The starting design was a 114-residue nanobody set against a largely helical face of the bacteriocin immunity protein from Streptococcus cuniculipharyngis. Every structure and every judgement of binding described here was computed rather than measured.

Target sequence: MCLTIDKEDKLMTEQENIRQVLADPKVQAKPKLSQLFSVALTRLDTEQASQVMPSLMYDISLYLTLNHYTAPKSVLDFAQTYQKTYHQARGIGSALRMLAQSLTSLK

Starting nanobody, numbered sequentially along the chain: QVQLVESGGGLVQAGGSLRLSCAASGSIPPYYSSGWYRQAPGKQRELVAAIFGSSNTAYADSVKGRFTLSRDNAKNTVYLQMNSLKPEDTAVYYCNVYSGRQYWGQGTQVTVSS

Co-folded model of the target and the binder:
Amino acid sequence: MCLTIDKEDKLMTEQENIRQVLADPKVQAKPKLSQLFSVALTRLDTEQASQVMPSLMYDISLYLTLNHYTAPKSVLDFAQTYQKTYHQARGIGSALRMLAQSLTSLK
Amino acid sequence: QVQLVESGGGLVQAGGSLRLSCAASGSIPPYYSSGWYRQAPGKQRELVAAIFGSSNTAYADSVKGRFTLSRDNAKNTVYLQMNSLKPEDTAVYYCNVYSGRQYWGQGTQVTVSS
């Protein structure tokens, strides 16, 4: 069982969720995918989540589209978690929303 | 605000090559994400190549090995080198850039005759 450690039920930040993705050995084995998340984590040191997260979600969408909609479950869960919050803000929503819904169906 | 201008399309015989350019004007941060999409008549627009993250590139299976994406940061321009062109590559090619939001070019026609 992979425990998502939630120190408090309502305090999972964007940074904490990104660190959980980076801790996934399946993500560590895929340098292109790992780099997307590590760059986003670094950007969050100095930029607001409202700027960083839509960019990360867009890049995940490109990765999925060109990688046969295949990624480690931690990445798919991450995309599912944030798809609605950040799609609507920047006009990237319909493509990523459709991809996240399809991948959730595939398990 | 960003404006995108595609160029380099045209008519080419099968087996030939074309180089598409997507020049972005306006204030663009470095390491922006960009992609080339294409749409043939009656078909859905499809992503064929993208550059994302700091410098990752990826390609659809149908163009892998034939198309090469590159970026010239000094000119804010992304290039798509298309080699070994086939009639099924015939489409309008659109540049897409993400920089705070998505921007789309107006498209450039590529026609590959058999």

CDR2 lay across the target's K32, Q35, L36, D59 and L62, while framework residue L47 covered its L62, T65 and L66. CDR1 and CDR3 converged on the target's Y58. Each step altered the best design so far, called the template.

The first step combined N96->T + Y98->A + G100->N in CDR3. N96 had hydrogen-bonded to the target's Y58, Y98 had rested against its P54, S55, Y58 and I92, and G100 had no lasting partner. With these substitutions, the binder was predicted to bind less tightly. T96 only grazed the target's Y58, and A98 touched that ring alone. New hydrogen bonds, including those from N100 to the target's Q51 and Q88, apparently did not repay the losses.

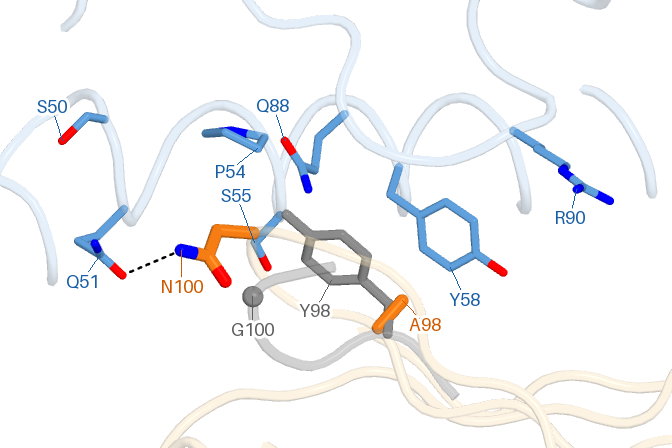
Y98->A and G100->N near the target's Q51, P54, Y58 and Q88, with old side chains gray, new ones orange and target residues blue. Dashes in these pictures mark polar contacts in a single prediction; the text counts only contacts that most of the models share.

Y59->N replaced a CDR2 tyrosine that only brushed the target's L66. The computed affinity rose, and the variant became the template. N59 was just as peripheral, and although the binder's S54 now lay against the target's Q35, the contacts offered no clear explanation.

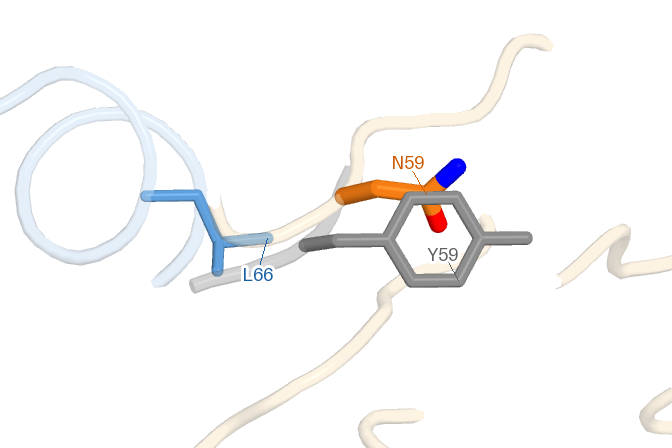
Y59->N beside the target's L66.

G35->T + S54->G + Y98->E involved all three CDRs. G35 had skimmed the target's Y58 and L62, S54 had met its Q35 and V39, and Y98 its P54, S55, Y58 and Q88. The variant was expected to bind far more weakly than the template. The binder shifted: T35 reached the target's L62 while A50 left it, G54 lost steady contact, and E98 hydrogen-bonded to the target's S55. Crowding at 35 or lost packing at 54 and 98 could each have contributed.

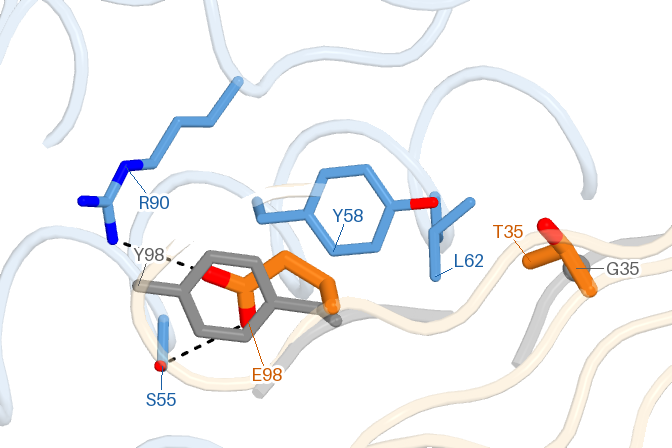
Y98->E and G35->T near the target's S55, Y58 and L62, with the old binder laid onto the new pose.

G35->R + F52->V + S54->D revisited G35 and S54 and replaced the phenylalanine seated among the target's L36, D59, L62 and Y63. The predicted effect was much weaker binding. No reliable placement of the binder emerged, leaving the cause uncertain, although a long charged side chain in place of glycine was one plausible burden.

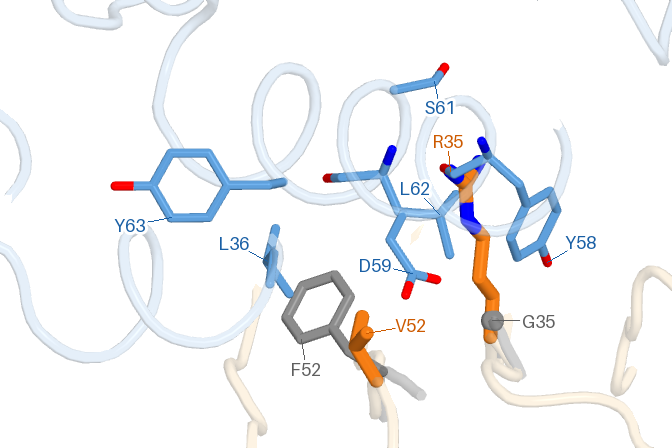
F52->V and G35->R near the target's L36, Y58, D59 and L62, with the variant laid onto the earlier pose.

F52->Y added a hydroxyl to that same ring. In the model, the binder held the target less tightly. Y52 kept the same neighbors, but the binder's S54 parted from the target's Q35. The hydroxyl may have nudged the loop in this template.

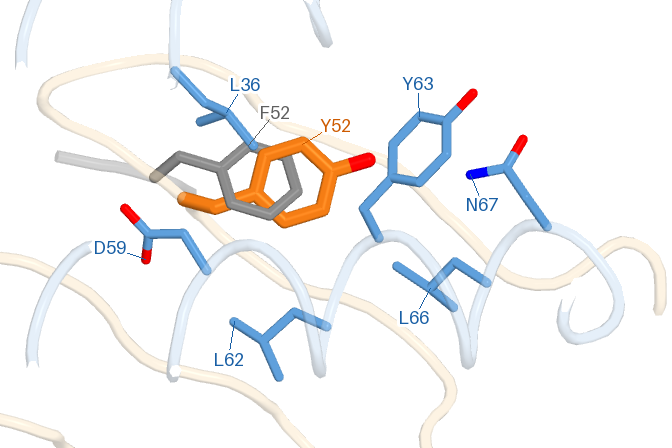
F52->Y among the target's L36, D59, L62 and Y63.

F52->H put an imidazole in place of the phenyl ring lying on the target's L36 and L62. The predicted affinity fell sharply, and the complex could not be modelled with confidence. A smaller, more polar ring probably made a poor partner for the leucines.

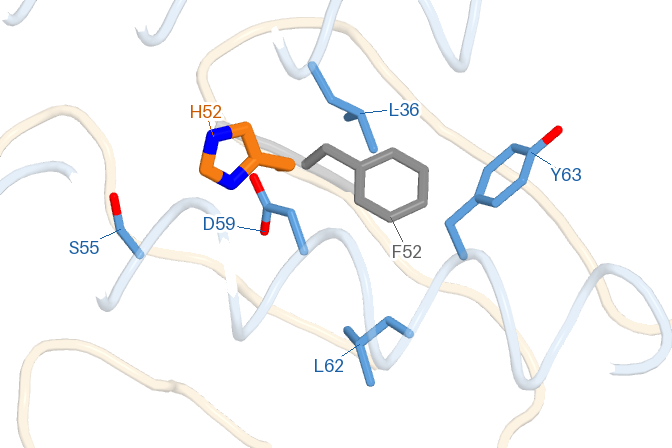
F52->H near the target's L36, D59, L62 and Y63, with the variant laid onto the earlier pose.

Y98->W enlarged the CDR3 ring that bordered the target's P54, S55, Y58 and Q88. Binding was expected to be on par with the template, which was retained. W98 covered much the same patch, exchanging the target's Q88 for A89, which suggested room for a larger ring but no reward for it.

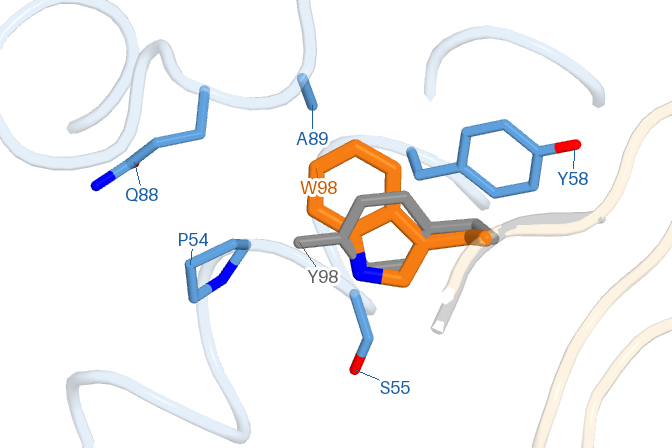
Y98->W beside the target's P54, S55, Y58, Q88 and A89.

T57->V exchanged a hydroxyl for a methyl at a CDR2 residue whose backbone hydrogen-bonded to the target's K32. Predicted binding became far weaker. That bond survived, but the binder's A50 withdrew from the target's L62, and S54 from its Q35. The effect was presumably indirect, perhaps through the shape of the loop.

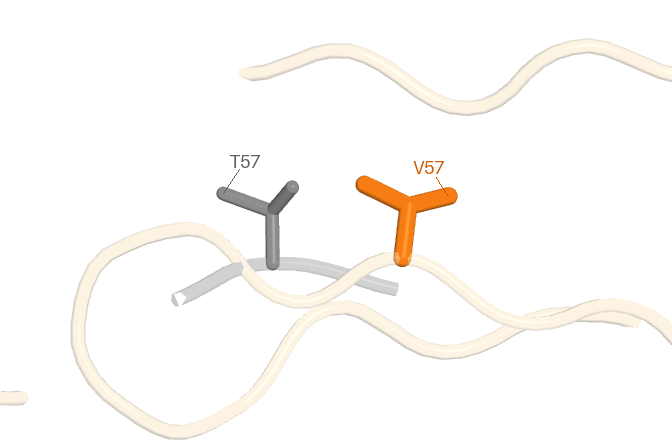
T57->V, with no target residue close enough to be drawn.

F52->M + T57->W + N59->Y altered the ring on the target's leucines, the backbone partner of its K32 and the residue at the edge of its L66. The modelled binder bound less tightly. All three positions kept their contacts, while the binder's S55 replaced S54 as the partner of the target's Q35, and N56 reached its L36. No single substitution could be blamed, though the return to Y59 undid an earlier gain.

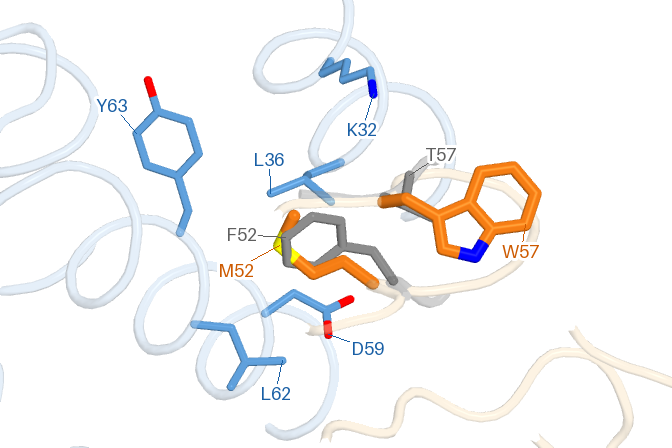
F52->M and T57->W near the target's K32, L36, D59, L62 and Y63.

A58->D placed a carboxylate where a CDR2 methyl group had rested on the target's L66. The computed affinity rose, and the substitution joined N59 in the template. D58 still touched that leucine, and it added a salt bridge to the target's K32 and a hydrogen bond to its N67. The gain probably came from engaging polar groups that alanine could not use.

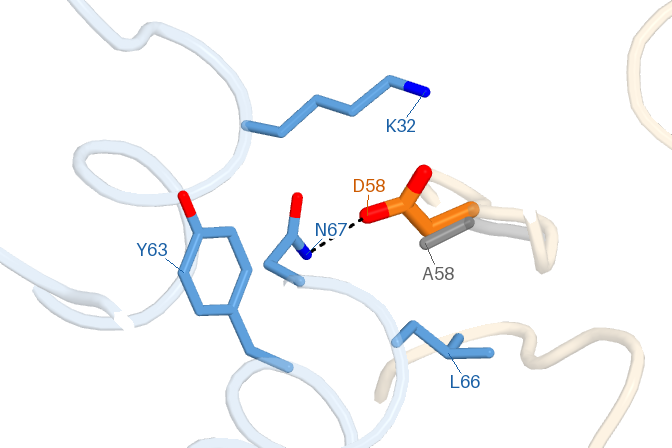
A58->D among the target's K32, Y63, L66 and N67.

Y31->T + A50->M + Y98->N came next. In this template Y31 of CDR1 lay against the target's V39 and R43, A50 against its L62, and Y98 against its S55, Y58 and A89. The variant was predicted to bind far more weakly. T31 kept its partners, M50 extended to the target's L66, and N98 hydrogen-bonded to its S55 and D59. However, the binder moved, separating S33 from the target's Y58, L47 from its T65 and F52 from its L62. The new polar bonds seemingly could not offset this lost packing.

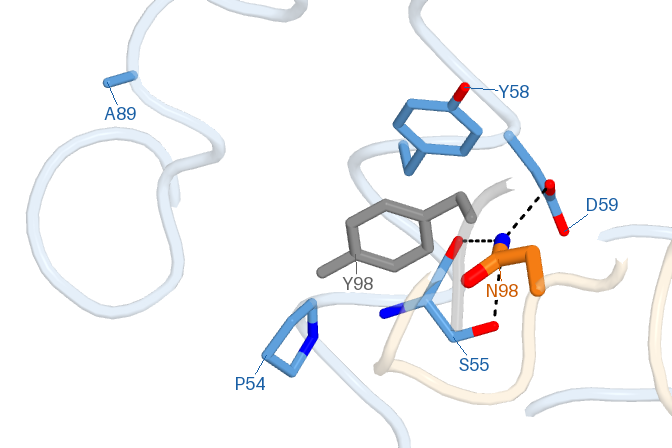
Y98->N near the target's P54, S55, Y58 and D59.

F52->V, now alone, removed the ring from among the target's L36, D59, L62 and Y63. The expected result was much weaker binding. V52 fell short of the target's Y63, the binder's G53 lost its backbone bond to the target's D59, and S54 left its Q35 and L36. Valine was probably too small to fill the site and support the adjoining loop.

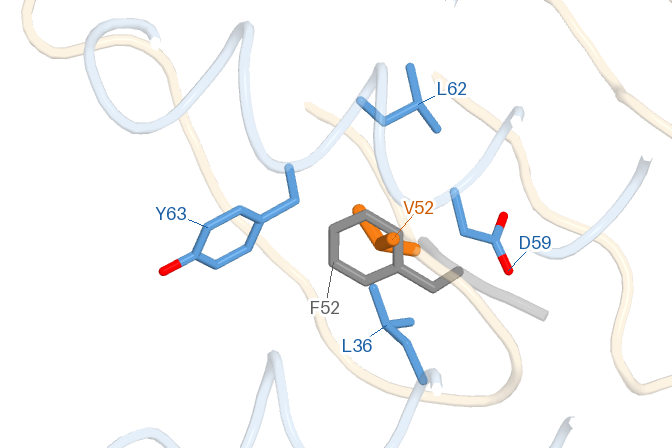
F52->V among the target's L36, D59, L62 and Y63.

F52->Y + G53->S + N59->Y changed that ring again, along with the glycine whose backbone bonded to the target's D59 and the asparagine near its L66. The binder was predicted to bind more tightly, and all three substitutions entered the template. Y52 and Y59 kept their predecessors' contacts. S53 retained the backbone bond and added a side-chain bond to the target's D59, while N56 lost its bond to the backbone of the target's K32. Each tyrosine had been the less favored residue in an earlier single comparison, so serine was a tempting explanation. It was never tested alone, however, and the binder's D58 might also have changed the context.

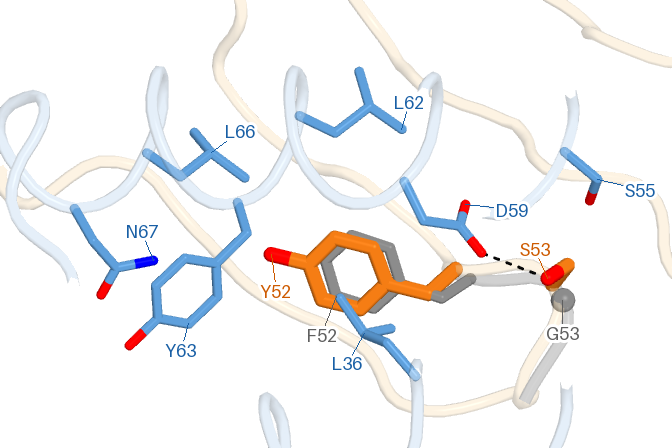
F52->Y and G53->S near the target's L36, D59, L62 and Y63.

S53->N + D58->W + Y98->L replaced the serine bonded to the target's D59, the aspartate paired with its K32 and N67, and the ring against its Y58 and Q88. The modelled affinity fell steeply, and no dependable complex was obtained. Removing the charge required for the salt bridge was a plausible cause, but could not be separated from the other changes.

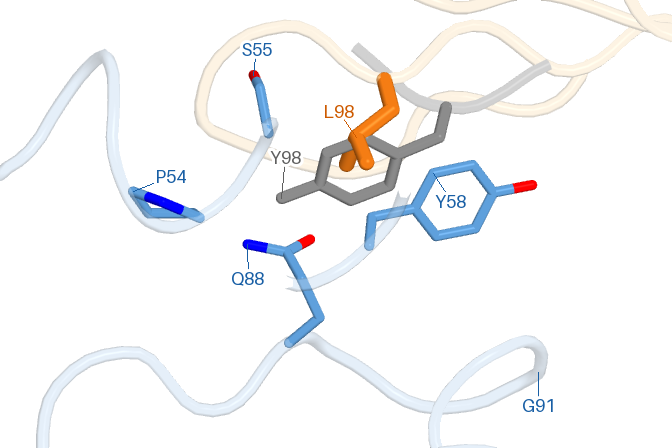
Y98->L near the target's P54, S55, Y58 and Q88.

S54->L enlarged a CDR2 residue nestled against the target's Q35, L36 and V39. The variant was expected to bind more weakly than the template. L54 retained only the valine, although the binder's A50 regained the target's L62 and Y98 its P54. Leucine was perhaps too bulky to sit where serine had.

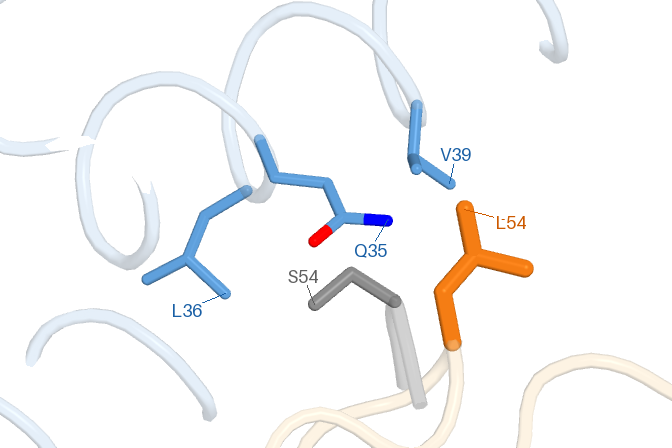
S54->L beside the target's Q35, L36 and V39.

S53->R replaced the serine that held the target's D59 through both backbone and side chain. Predicted binding was neither stronger nor weaker, and the template stood. R53 kept only the backbone bond and stretched over the target's V39 and R43, which the binder's Y31 vacated. New packing may have balanced the lost contacts and the like charge of that target arginine.

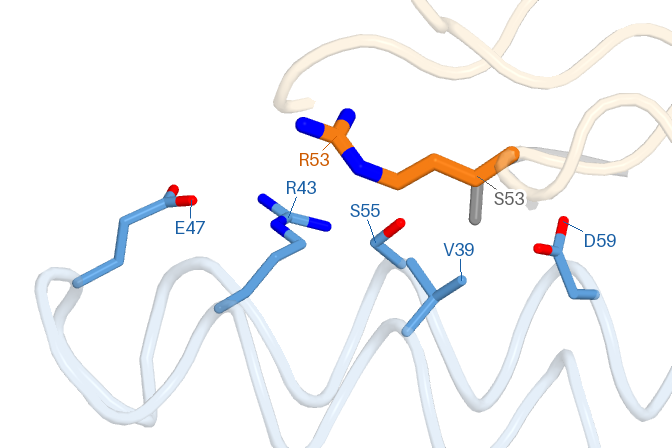
S53->R near the target's V39, R43 and D59.

The best design overall was therefore the template carrying F52->Y + G53->S + A58->D, with position 59 back at its original tyrosine. Its interface was modelled with confidence, and it was predicted to bind far better than the starting design.

Final sequence: QVQLVESGGGLVQAGGSLRLSCAASGSIPPYYSSGWYRQAPGKQRELVAAIYSSSNTDYADSVKGRFTLSRDNAKNTVYLQMNSLKPEDTAVYYCNVYSGRQYWGQGTQVTVSS

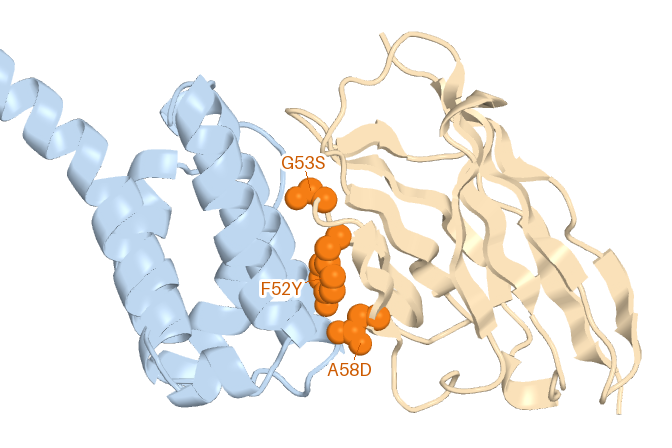
The final complex, with the target pale blue, the binder pale orange and side chains that differ from the start as orange spheres.

For this target, the predictions favored an interface built around CDR2. Binder position 52 called for a large aromatic side chain against the target's L36, L62 and Y63: phenylalanine or, in the final context, tyrosine. Aspartate at 58 suited the target's K32 and N67. Position 53 supplied a backbone bond to the target's D59, with serine and arginine performing alike, while serine was preferred at 54 and threonine at 57. Around this core, the binder's L47 covered the target's L62 and L66, and S33, N96, Q102 and a large ring at 98 gathered around the target's Y58.

The predictions disfavored histidine or valine at 52, leucine at 54 and valine at 57. Replacing the ring at 98 with a non-aromatic residue, or enlarging G35 or A50, also accompanied losses, though only in combinations. Added hydrogen bonds were favored when the existing fit was preserved, and did not compensate when the binder shifted out of place.